Scientist: The target is 2-amino-4-hydroxy-6-hydroxymethyldihydropteridine pyrophosphokinase from Porphyromonas: MNTHHHIVISIGSNYAAETNIPAAMRLLRDSYPTIRFSKPIENAPIDFPYPSGLFTNLTAHFYSSENREEVGRKLKGIELQLGRTYTKPFDGRVAIDLDLIVWNNTILKNVDYSRPYIQSGLQELRINIQTQLNMTKESRSETFFHNKPNNWNCAQAVQKGFQDLTGMTDEAIEEEYRSKGGGRAEGGLCGALYSANRILESKGLQPVSQEFQAHAGGITCRELKGELKFPCNNCVRLAEELVEQRLSESQTID

The starting binder is a nanobody, numbered sequentially: QVQLVESGGGLVQAGGSLRLSCAASGYSISSYDMGWFRQAPGKEREGVAAMSKDDGSTLYADSVKGRFTISRDKGKNTVYLQMDSLKPEDTATYYCAAARQFKPSSSDNHWGQGTQVTVSS

Modelled complex:
Amino acid sequence: MNTHHHIVISIGSNYAAETNIPAAMRLLRDSYPTIRFSKPIENAPIDFPYPSGLFTNLTAHFYSSENREEVGRKLKGIELQLGRTYTKPFDGRVAIDLDLIVWNNTILKNVDYSRPYIQSGLQELRINIQTQLNMTKESRSETFFHNKPNNWNCAQAVQKGFQDLTGMTDEAIEEEYRSKGGGRAEGGLCGALYSANRILESKGLQPVSQEFQAHAGGITCRELKGELKFPCNNCVRLAEELVEQRLSESQTID
Amino acid sequence: QVQLVESGGGLVQAGGSLRLSCAASGYSISSYDMGWFRQAPGKEREGVAAMSKDDGSTLYADSVKGRFTISRDKGKNTVYLQMDSLKPEDTATYYCAAARQFKPSSSDNHWGQGTQVTVSS
């Protein structure tokens, strides 16, 4: 049996929604026969600087054996087919917006996930991410943080969580990252964030310090632990989540 | 690839002015719509100003029209927000953002870290 991924997406439109939403639903059904949709609702735009009327939004979920990159490409293809443009004119029209929100037990976009119209759609569809998670749906990196026998620090824990991706040995992690915990990385940087940036650099991707600061309120251990009382294990979880998001973004076609 | 760094925030008295800067790296600002957003405590983040990548056209929230001006310097790859006649209700964290087209999902836009602006009465 192939493993099927459980996928939750958001669907939105502020332009010709009476045409574009049904068209998107049809194309999505053609690609993913298991798809189920919440009822469309209207809401004011969020984080949207252009002139706009209401958005029509809904949530959908489906199952697929495709990987995240393949699903992302199909969603982007549907957007383009329905006239989504990234060029002229500067008018704020969104014919259709299709976003991956949840992949199996992982919330990919925490801010979007928390929005009322997404939560309402999840409730209508009876999706409960927490009850569908196994008991160990935890940050892989966090499971190594201060765990026996190695007592990995935050920088090492993040490296351990991505070890399969980077190929770094336990010996290398001990030698190179033991000294990067406890605010000892350059500039006092959080060790978890330091490791996240190193992992992304090894893949030719941009660092996530700006996103980390936006979510946690700081980037140094002094700011996070000393001033904000932001727990170090949450730094490890956040760093891991941001690496995963950046990796997912690199798989989209621009 | 895309990095945005805001600066110029601070404490200012009502009626005063501040100029925020957003230095961009990893791309030309001419390739993206640029925007300024703000978030006051307990409120949703709102768009303040935006500038078109295509022709430099600008948009402003009604609450700041006539007081705030977005501009850019292509040579310095920097976008500015000139804030005049500041009011206590302008107190917020201000964010610079870049996108080929802004969309409701803020996770897909490129965001700066934010800079605090506090307007005292």
């Amino acid at each position: 049996m192939n493993t099927h991924h459980h996928i939750v997406i958001s669907i939105g439109s502020n332009y010709a929604a009476e045409t574009n939403i049904p068209a998107a639903m049809r194309l999505l059904r053609d690609s993913y026969p298991t798809i189920r949709f919440s009822k469309p609702i209207e809401n004011a735009p969020i984080d949207f600087p252009y002139p706009s009327g209401l958005f029509t939004n809904l949530t959908a979920h489906f199952y697929s054996s495709e990987n995240r990159e393949e699903v992302g490409r199909k969603l982007k293809g549907i957007e383009l087919q329905l006239g989504r443009t990234y060029t002229k004119p500067f008018d704020g029209r969104v014919a259709i917006d299709l976003d991956l929100i949840v992949w199996n037990n992982t919330i990919l976009k925490n801010v979007d996930y928390s929005r009322p119209y997404i939560q309402s759609g999840l409730q209508e569809l009876r999706i409960n991410i927490q009850t569908q998670l196994n008991m160990t749906k935890e940050s892989r990196s966090e499971t190594f943080f201060h765990n026996k026998p190695n007592n990995w620090n935050c920088a090492q824990a993040v490296q351990k969580g991505f070890q399969d991706l980077t190929g770094m040995t336990d010996e290398a992690i001990e030698e190179e990252y033991r000294s990067k915990g406890g605010g000892r990385a350059e500039g006092g940087l959080c060790g978890a964030l330091y490791s996240a940036n190193r992992i992304l650099e090894s893949k030719g991707l941009q660092p996530v310090s700006q996103e980390f600061q936006a979510h946690a309120g700081g980037i140094t251990c002094r700011e996070l632990k000393g001033e904000l009382k932001f727990p170090c294990n949450n730094c490890v979880r956040l760093a891991e989540e941001l690496v995963e998001q950046r990796l997912s973004e690199s798989q989209t076609i621009d | 690839q895309v990095q945005l760094v805001e600066s110029g925030g601070g404490l200012v008295q009502a009626g005063g002015s501040l100029r925020l800067s957003c230095a961009a790296s990893g791309y030309s600002i001419s390739s993206y719509d640029m925007g300024w957003f703000r978030q006051a405590p307990g409120k949703e983040r709102e768009g303040v100003a935006a500038m078109s990548k295509d022709d430099g056209s600008t948009l402003y929230a009604d609450s700041v029209k006539g007081r705030f001006t977005i501009s850019r310097d292509k040579g310095k790859n920097t976008v500015y927000l000139q804030m005049d006649s500041l009011k206590p209700e302008d107190t917020a964290t201000y964010y610079c953002a870049a996108a080929r087209q802004f969309k409701p999902s803020s996770s897909d836009n490129h965001w700066g870290q934010g800079t605090q602006v506090t307007v005292s009465s």

Colleague: Every structure and outcome here comes from prediction rather than measurement.

Scientist: The first mutant has phenylalanine in place of Gln101 and tyrosine in place of Asn109, both in the binder's CDR3. Gln101 hydrogen-bonds to target Arg84 and rests against Tyr86, while Asn109 grazes target Asp47. Is this a gain-of-binding variant?

Colleague: Yes, it is predicted to gain binding and becomes the reference for comparison. Phe101 gives up the hydrogen bond but stays against Tyr86. Tyr109 lies against Asp47 and hydrogen-bonds to its backbone. Ring packing and longer reach may help, though neither replacement is isolated.

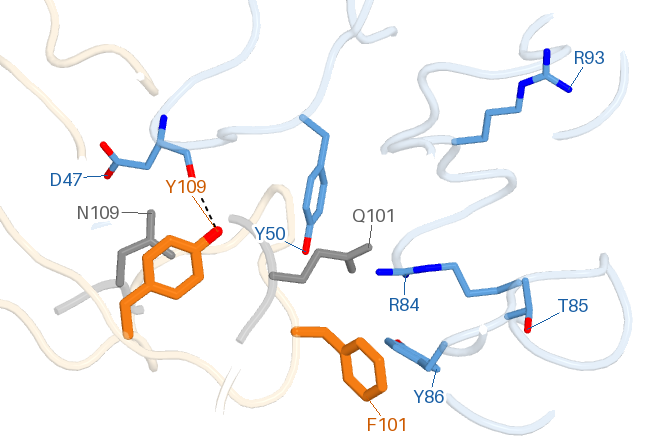
Phe101 and Tyr109 near Asp47, Arg84 and Tyr86, with old side chains gray, new ones orange and target residues blue. Only one of the repeated predictions is pictured each time, with dashes for its possible hydrogen bonds; the description keeps to bonds found in a majority of the models.

Scientist: Take glutamine in place of Leu59 in CDR2 and arginine in place of Ser106 in CDR3. Leu59 touches target Tyr50, Pro51 and Phe90, and Ser106 hydrogen-bonds to target Asp47, Arg115 and Asp112. Could these give a tighter hold?

Colleague: No, the predicted hold is looser, so the reference stands. The binder shifts, with Gln59 still against Tyr50 and Pro51 and now hydrogen-bonding to Phe90's backbone. Arg106 loses Asp47 and Arg115 and approaches target Lys109, where like charges may repel.

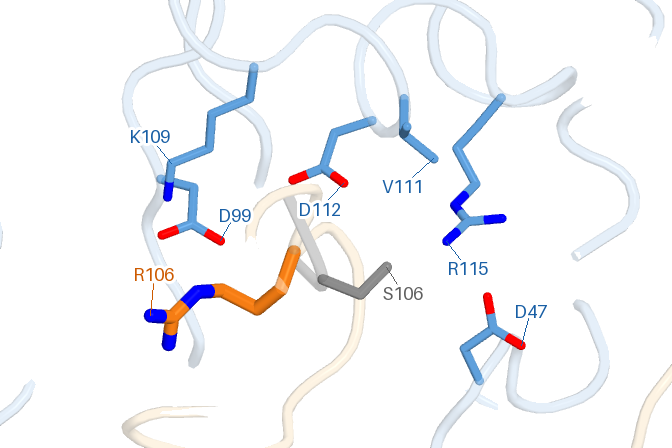
Arginine in place of Ser106, with target Asp47, Lys109, Asp112 and Arg115.

Scientist: Consider threonine in place of Asp54 in CDR2, glutamate in place of Leu59, glycine in place of Ser106 and leucine in place of Tyr109. Asp54 brushes target Lys88, and the others hold the contacts just described. Does recognition improve?

Colleague: No, predicted recognition is far worse, and no reliable complex emerges. A charge beside the target's rings could be costly, as could losing Tyr109's hydrogen bond, but the effects cannot be separated.

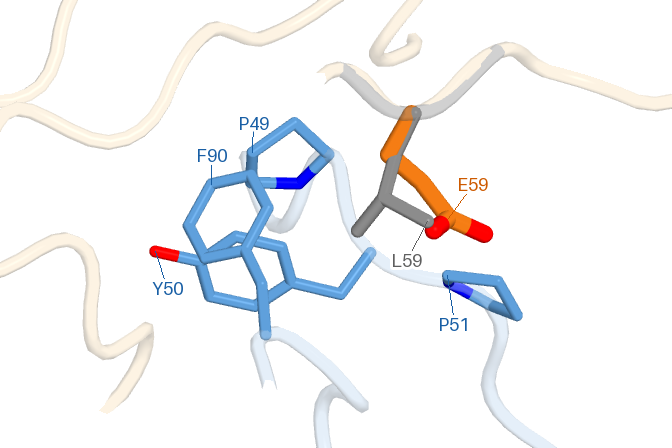
Glutamate in place of Leu59, laid onto the reference pose near target Tyr50, Pro51 and Phe90.

Scientist: Next come tyrosine in place of Asp55 in CDR2 and leucine in place of Lys103 in CDR3. These form salt bridges with target Lys88 and Asp99, respectively, and Lys103 also sits near target Lys109. Does the mutant lose or gain affinity?

Colleague: It is predicted to lose a great deal, and its placement is uncertain. Both charge pairs are removed, but that doesn't establish that either is essential. The bulk or greasiness of the newcomers could matter instead.

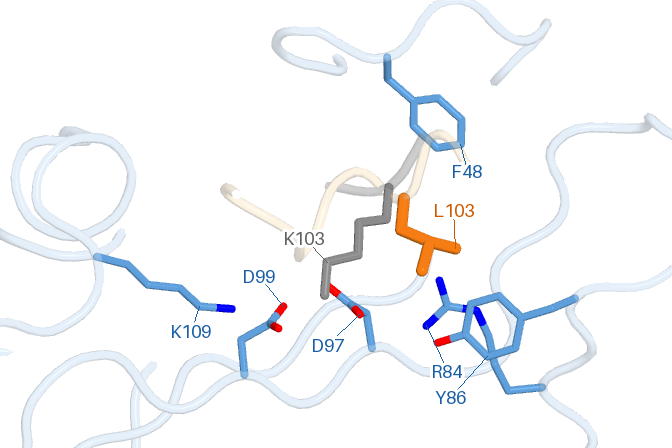
Leucine in place of Lys103, laid onto the reference pose near target Arg84, Asp97 and Asp99.

Scientist: Now combine leucine in place of Lys103 with glutamate in place of Asp54 and, in CDR3, aspartate in place of Ser105 and glutamate in place of Ser107. Both serines hydrogen-bond to target Asp112, with Ser105 against Asp99 and Ser107 against the target's Lys109. Good or bad for binding?

Colleague: Very bad in the prediction, which finds no dependable pose. Acids facing Asp99 and Asp112 would plausibly be repelled, though the other replacements may contribute.

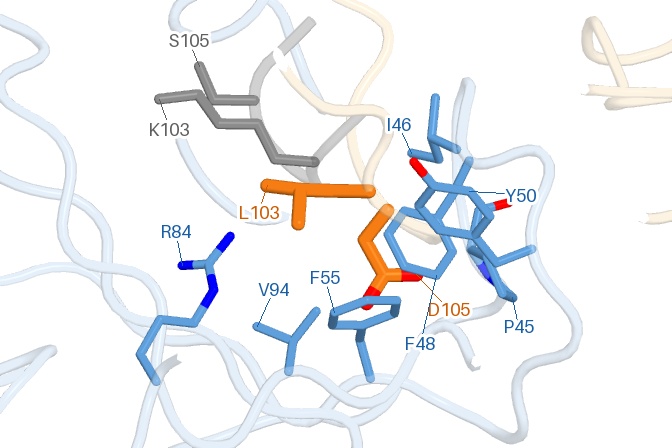
Leu103 and Asp105, laid onto the reference pose near target Phe48, Arg84 and Val94.

Scientist: Asp33, in CDR1, only skims target Tyr50 and Phe90. How would asparagine in its place change engagement?

Colleague: Predicted engagement is about the same, and the reference stays. Asn33 has no lasting contact, and binder Ala50, Ser52 and Leu59 slip off Phe90. The charge seems to matter little in this pose.

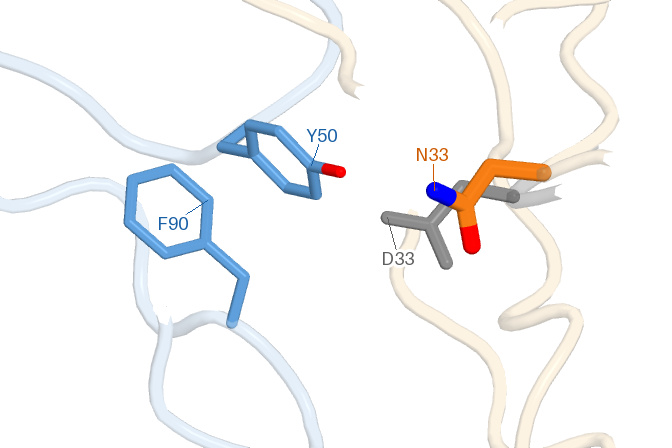
Asparagine in place of Asp33, with target Tyr50 and Phe90.

Scientist: Phe102, in CDR3, lies against target Pro49 and Tyr50, while Ser105 meets Asp99 and Asp112. Do tryptophan in place of Phe102 and arginine in place of Ser105 gain binding?

Colleague: No, predicted binding falls sharply, with no trustworthy pose. Arginine might seem suited to those acids, but both replacements add bulk where space may be limited.

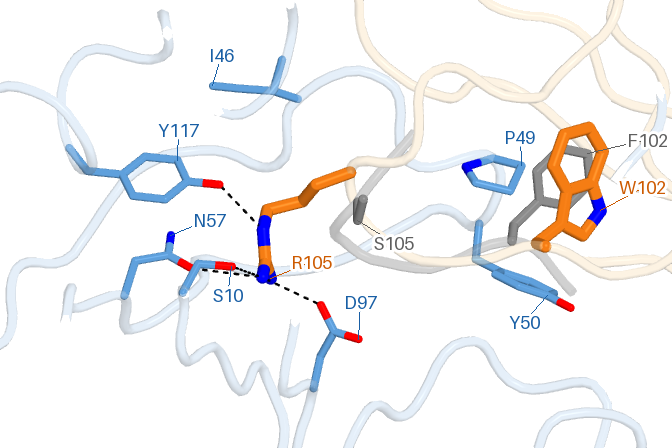
Trp102 and Arg105, with target Pro49, Tyr50 and Asp97.

Scientist: Could leucine in place of Asp33 and proline in place of Phe102 tighten the hold? Both original residues border target Tyr50.

Colleague: No, the modelled hold is much looser, and the binder finds no convincing position. Proline removes the ring covering Pro49 and Tyr50 and constrains the loop, a likely cost, although Leu33 may share the blame.

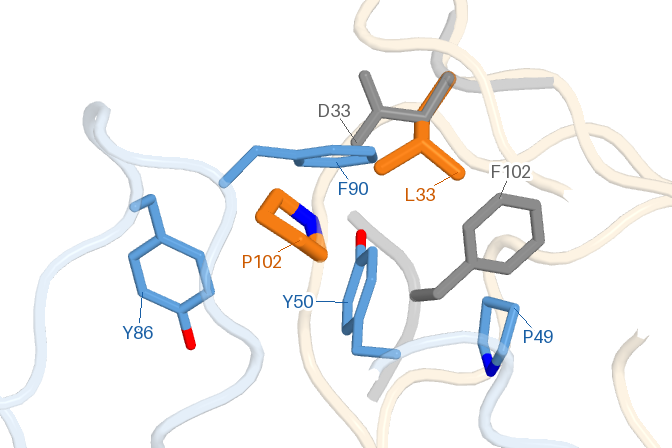
Pro102 and Leu33, laid onto the reference pose near target Pro49, Tyr50 and Phe90.

Scientist: Another mutant has arginine in place of Asp33, leucine in place of Ala50, lysine in place of Leu59 and proline in place of Ser106. Ala50, in CDR2, touches target Pro49 and Phe90, the patch that Asp33 and Leu59 flank, and Ser106 bonds to Asp47, Asp112 and Arg115. Is recognition improved?

Colleague: No, it is predicted to worsen greatly, leaving no credible complex. Long positive side chains may suit that nonpolar patch poorly, and proline could distort CDR3. No single replacement can be judged from this.

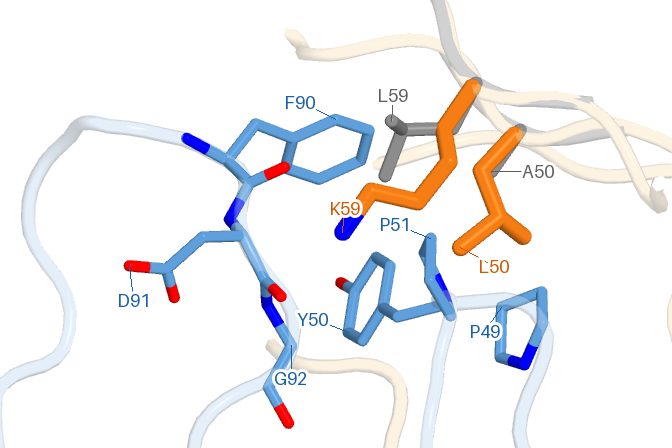
Lys59 and Leu50, laid onto the reference pose near target Pro49, Tyr50 and Phe90.

Scientist: With only leucine in place of Ala50, beside target Pro49 and Phe90, does affinity rise or fall?

Colleague: Predicted affinity rises, making this the new reference. Leu50 keeps both contacts and also reaches target Tyr50, probably filling space that alanine leaves empty. The previous mutant's loss therefore isn't due to this leucine alone.

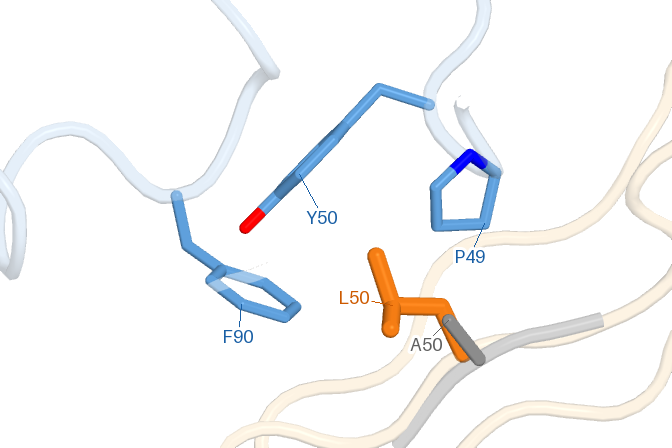
Leucine in place of Ala50, with target Pro49, Tyr50 and Phe90.

Scientist: Take serine in place of Lys53, isoleucine in place of Leu59, serine in place of Lys103 and glycine in place of Ser106. Lys53, in CDR2, has no stable partner. Leu59 touches target Tyr50, Pro51 and Phe90, Lys103 pairs with Asp99, and Ser106 bonds to Asp47, Asp112 and Arg115. Good or bad?

Colleague: Good for predicted binding, and all four replacements enter the reference. Ser53 grazes Lys88, Ile59 keeps Tyr50 and Pro51, Ser103 lightly meets Asp47, Phe48 and Arg84, and Gly106 bonds to Asp112 through its backbone. The binder shifts, so that its Asp33 pairs with Lys88 and its framework Glu44 touches Ile46 and Pro116. Smaller side chains may permit this reseating, though none earns individual credit. Lys103's salt bridge appears dispensable here.

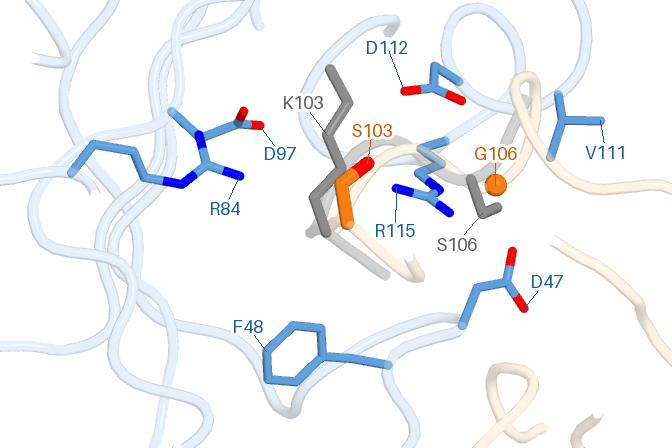
Gly106 and Ser103, with target Asp47, Arg84, Asp112 and Arg115.

Scientist: Now there is asparagine in place of Ile59, lysine in place of Ser105, asparagine in place of Ser107 and arginine in place of Tyr109. Ile59 touches target Tyr50 and Pro51, both serines meet target Lys109 and Asp112, and Tyr109 holds Asp47. How does engagement change?

Colleague: It weakens greatly in the prediction. The pose moves, and Lys105 gains a salt bridge to Asp97, but Asn107 loses the hydrogen bonds to Val111 and Asp112. Asn59 leaves Tyr50 and bonds to Pro49's backbone, while Arg109 keeps only the bond to Asp47's backbone. The new charge pair apparently cannot offset the lost network and packing.

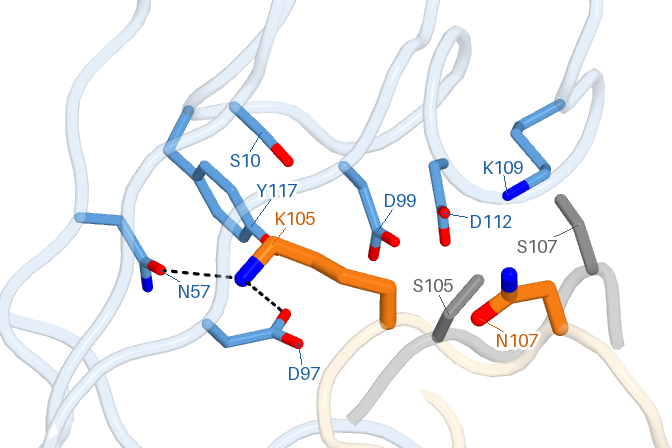
Lys105 and Asn107, with target Asp97, Lys109 and Asp112.

Scientist: Ser107 hydrogen-bonds to target Val111 and Asp112, and its CDR3 neighbor Asp108 forms a salt bridge with target Lys109. Would glycine in place of Ser107 and valine in place of Asp108 count as a gain of binding?

Colleague: No, a large loss is predicted, without a reliable pose. The hydroxyl and the charge disappear together, probably leaving this stretch poorly anchored.

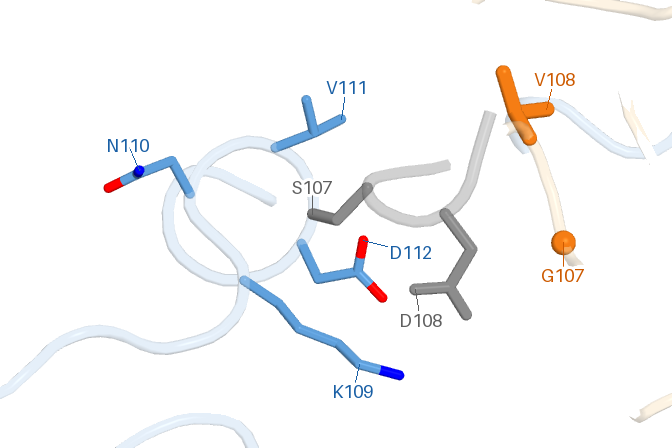
Gly107 and Val108, laid onto the reference pose near target Lys109, Val111 and Asp112.

Scientist: Binder Leu50 now rests on target Pro49 and Tyr50. Could tryptophan in its place give a tighter hold?

Colleague: No, the computed hold is far looser. Trp50 touches the same residues, but the binder shifts. Its Glu44 leaves Ile46 and Pro116, and its Arg45 loses a backbone hydrogen bond to Asp47. The site seems to have room for leucine, while tryptophan displaces the framework.

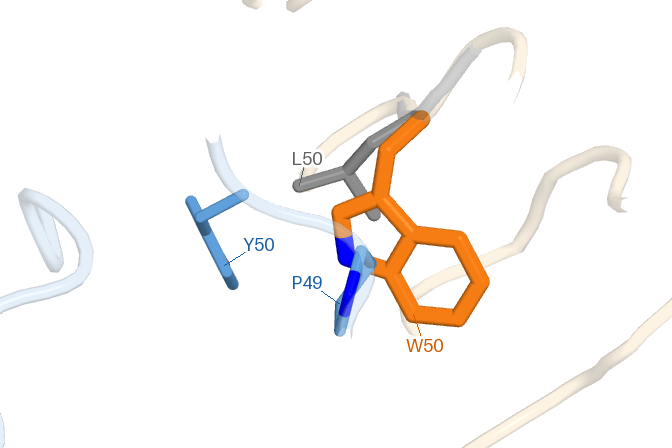
Tryptophan in place of Leu50 near target Pro49 and Tyr50, with the old binder laid onto the new pose.

Scientist: Asp54 brushes target Lys88, and Phe101 nestles against Tyr86, Lys88 and Phe90. Do leucine in place of Asp54 and methionine in place of Phe101 improve recognition?

Colleague: No, predicted recognition worsens sharply, and no firm pose emerges. Flexible methionine may fit those rings less well than phenylalanine, although Leu54's effect is unresolved.

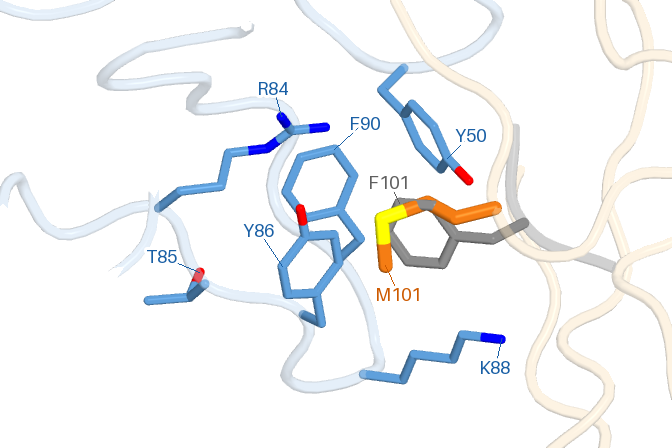
Methionine in place of Phe101, with target Tyr86, Lys88 and Phe90.

Scientist: Which design is best overall, and what does this target want?

Colleague: The best carries Leu50, Ser53, Ile59, Phe101, Ser103, Gly106 and Tyr109, and is predicted to bind far better than the start: QVQLVESGGGLVQAGGSLRLSCAASGYSISSYDMGWFRQAPGKEREGVALMSSDDGSTIYADSVKGRFTISRDKGKNTVYLQMDSLKPEDTATYYCAAARFFSPSGSDYHWGQGTQVTVSS

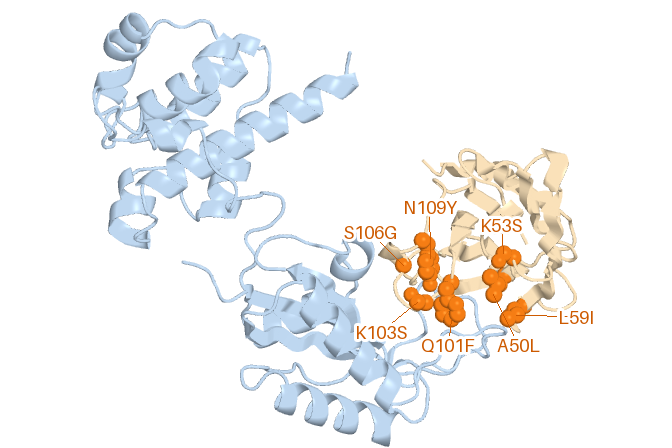
The final complex, with the target pale blue, the binder pale orange and changed side chains as orange spheres.

Colleague: The predictions favor nonpolar cover for target Pro49, Tyr50 and Pro51 from binder Leu50, Ile59 and Phe102, with medium size at position 50 the best-isolated lesson. Phe101 suits target Tyr86 and Phe90, while Pro104 fits against Phe48, Phe55 and Val94. Binder Tyr109 and framework Phe37, Arg45 and Trp111 surround target Asp47.

They also favor small residues at binder positions 103 and 105 to 107, with the latter stretch hydrogen-bonding to target Asp112, and acidic Asp33 and Asp108 opposite target Lys88 and Lys109. They disfavor tryptophan at binder position 50 and, on the weaker evidence of combined replacements, polar or charged residues at 59, replacing Phe102, and bulk or charge at 105 to 107.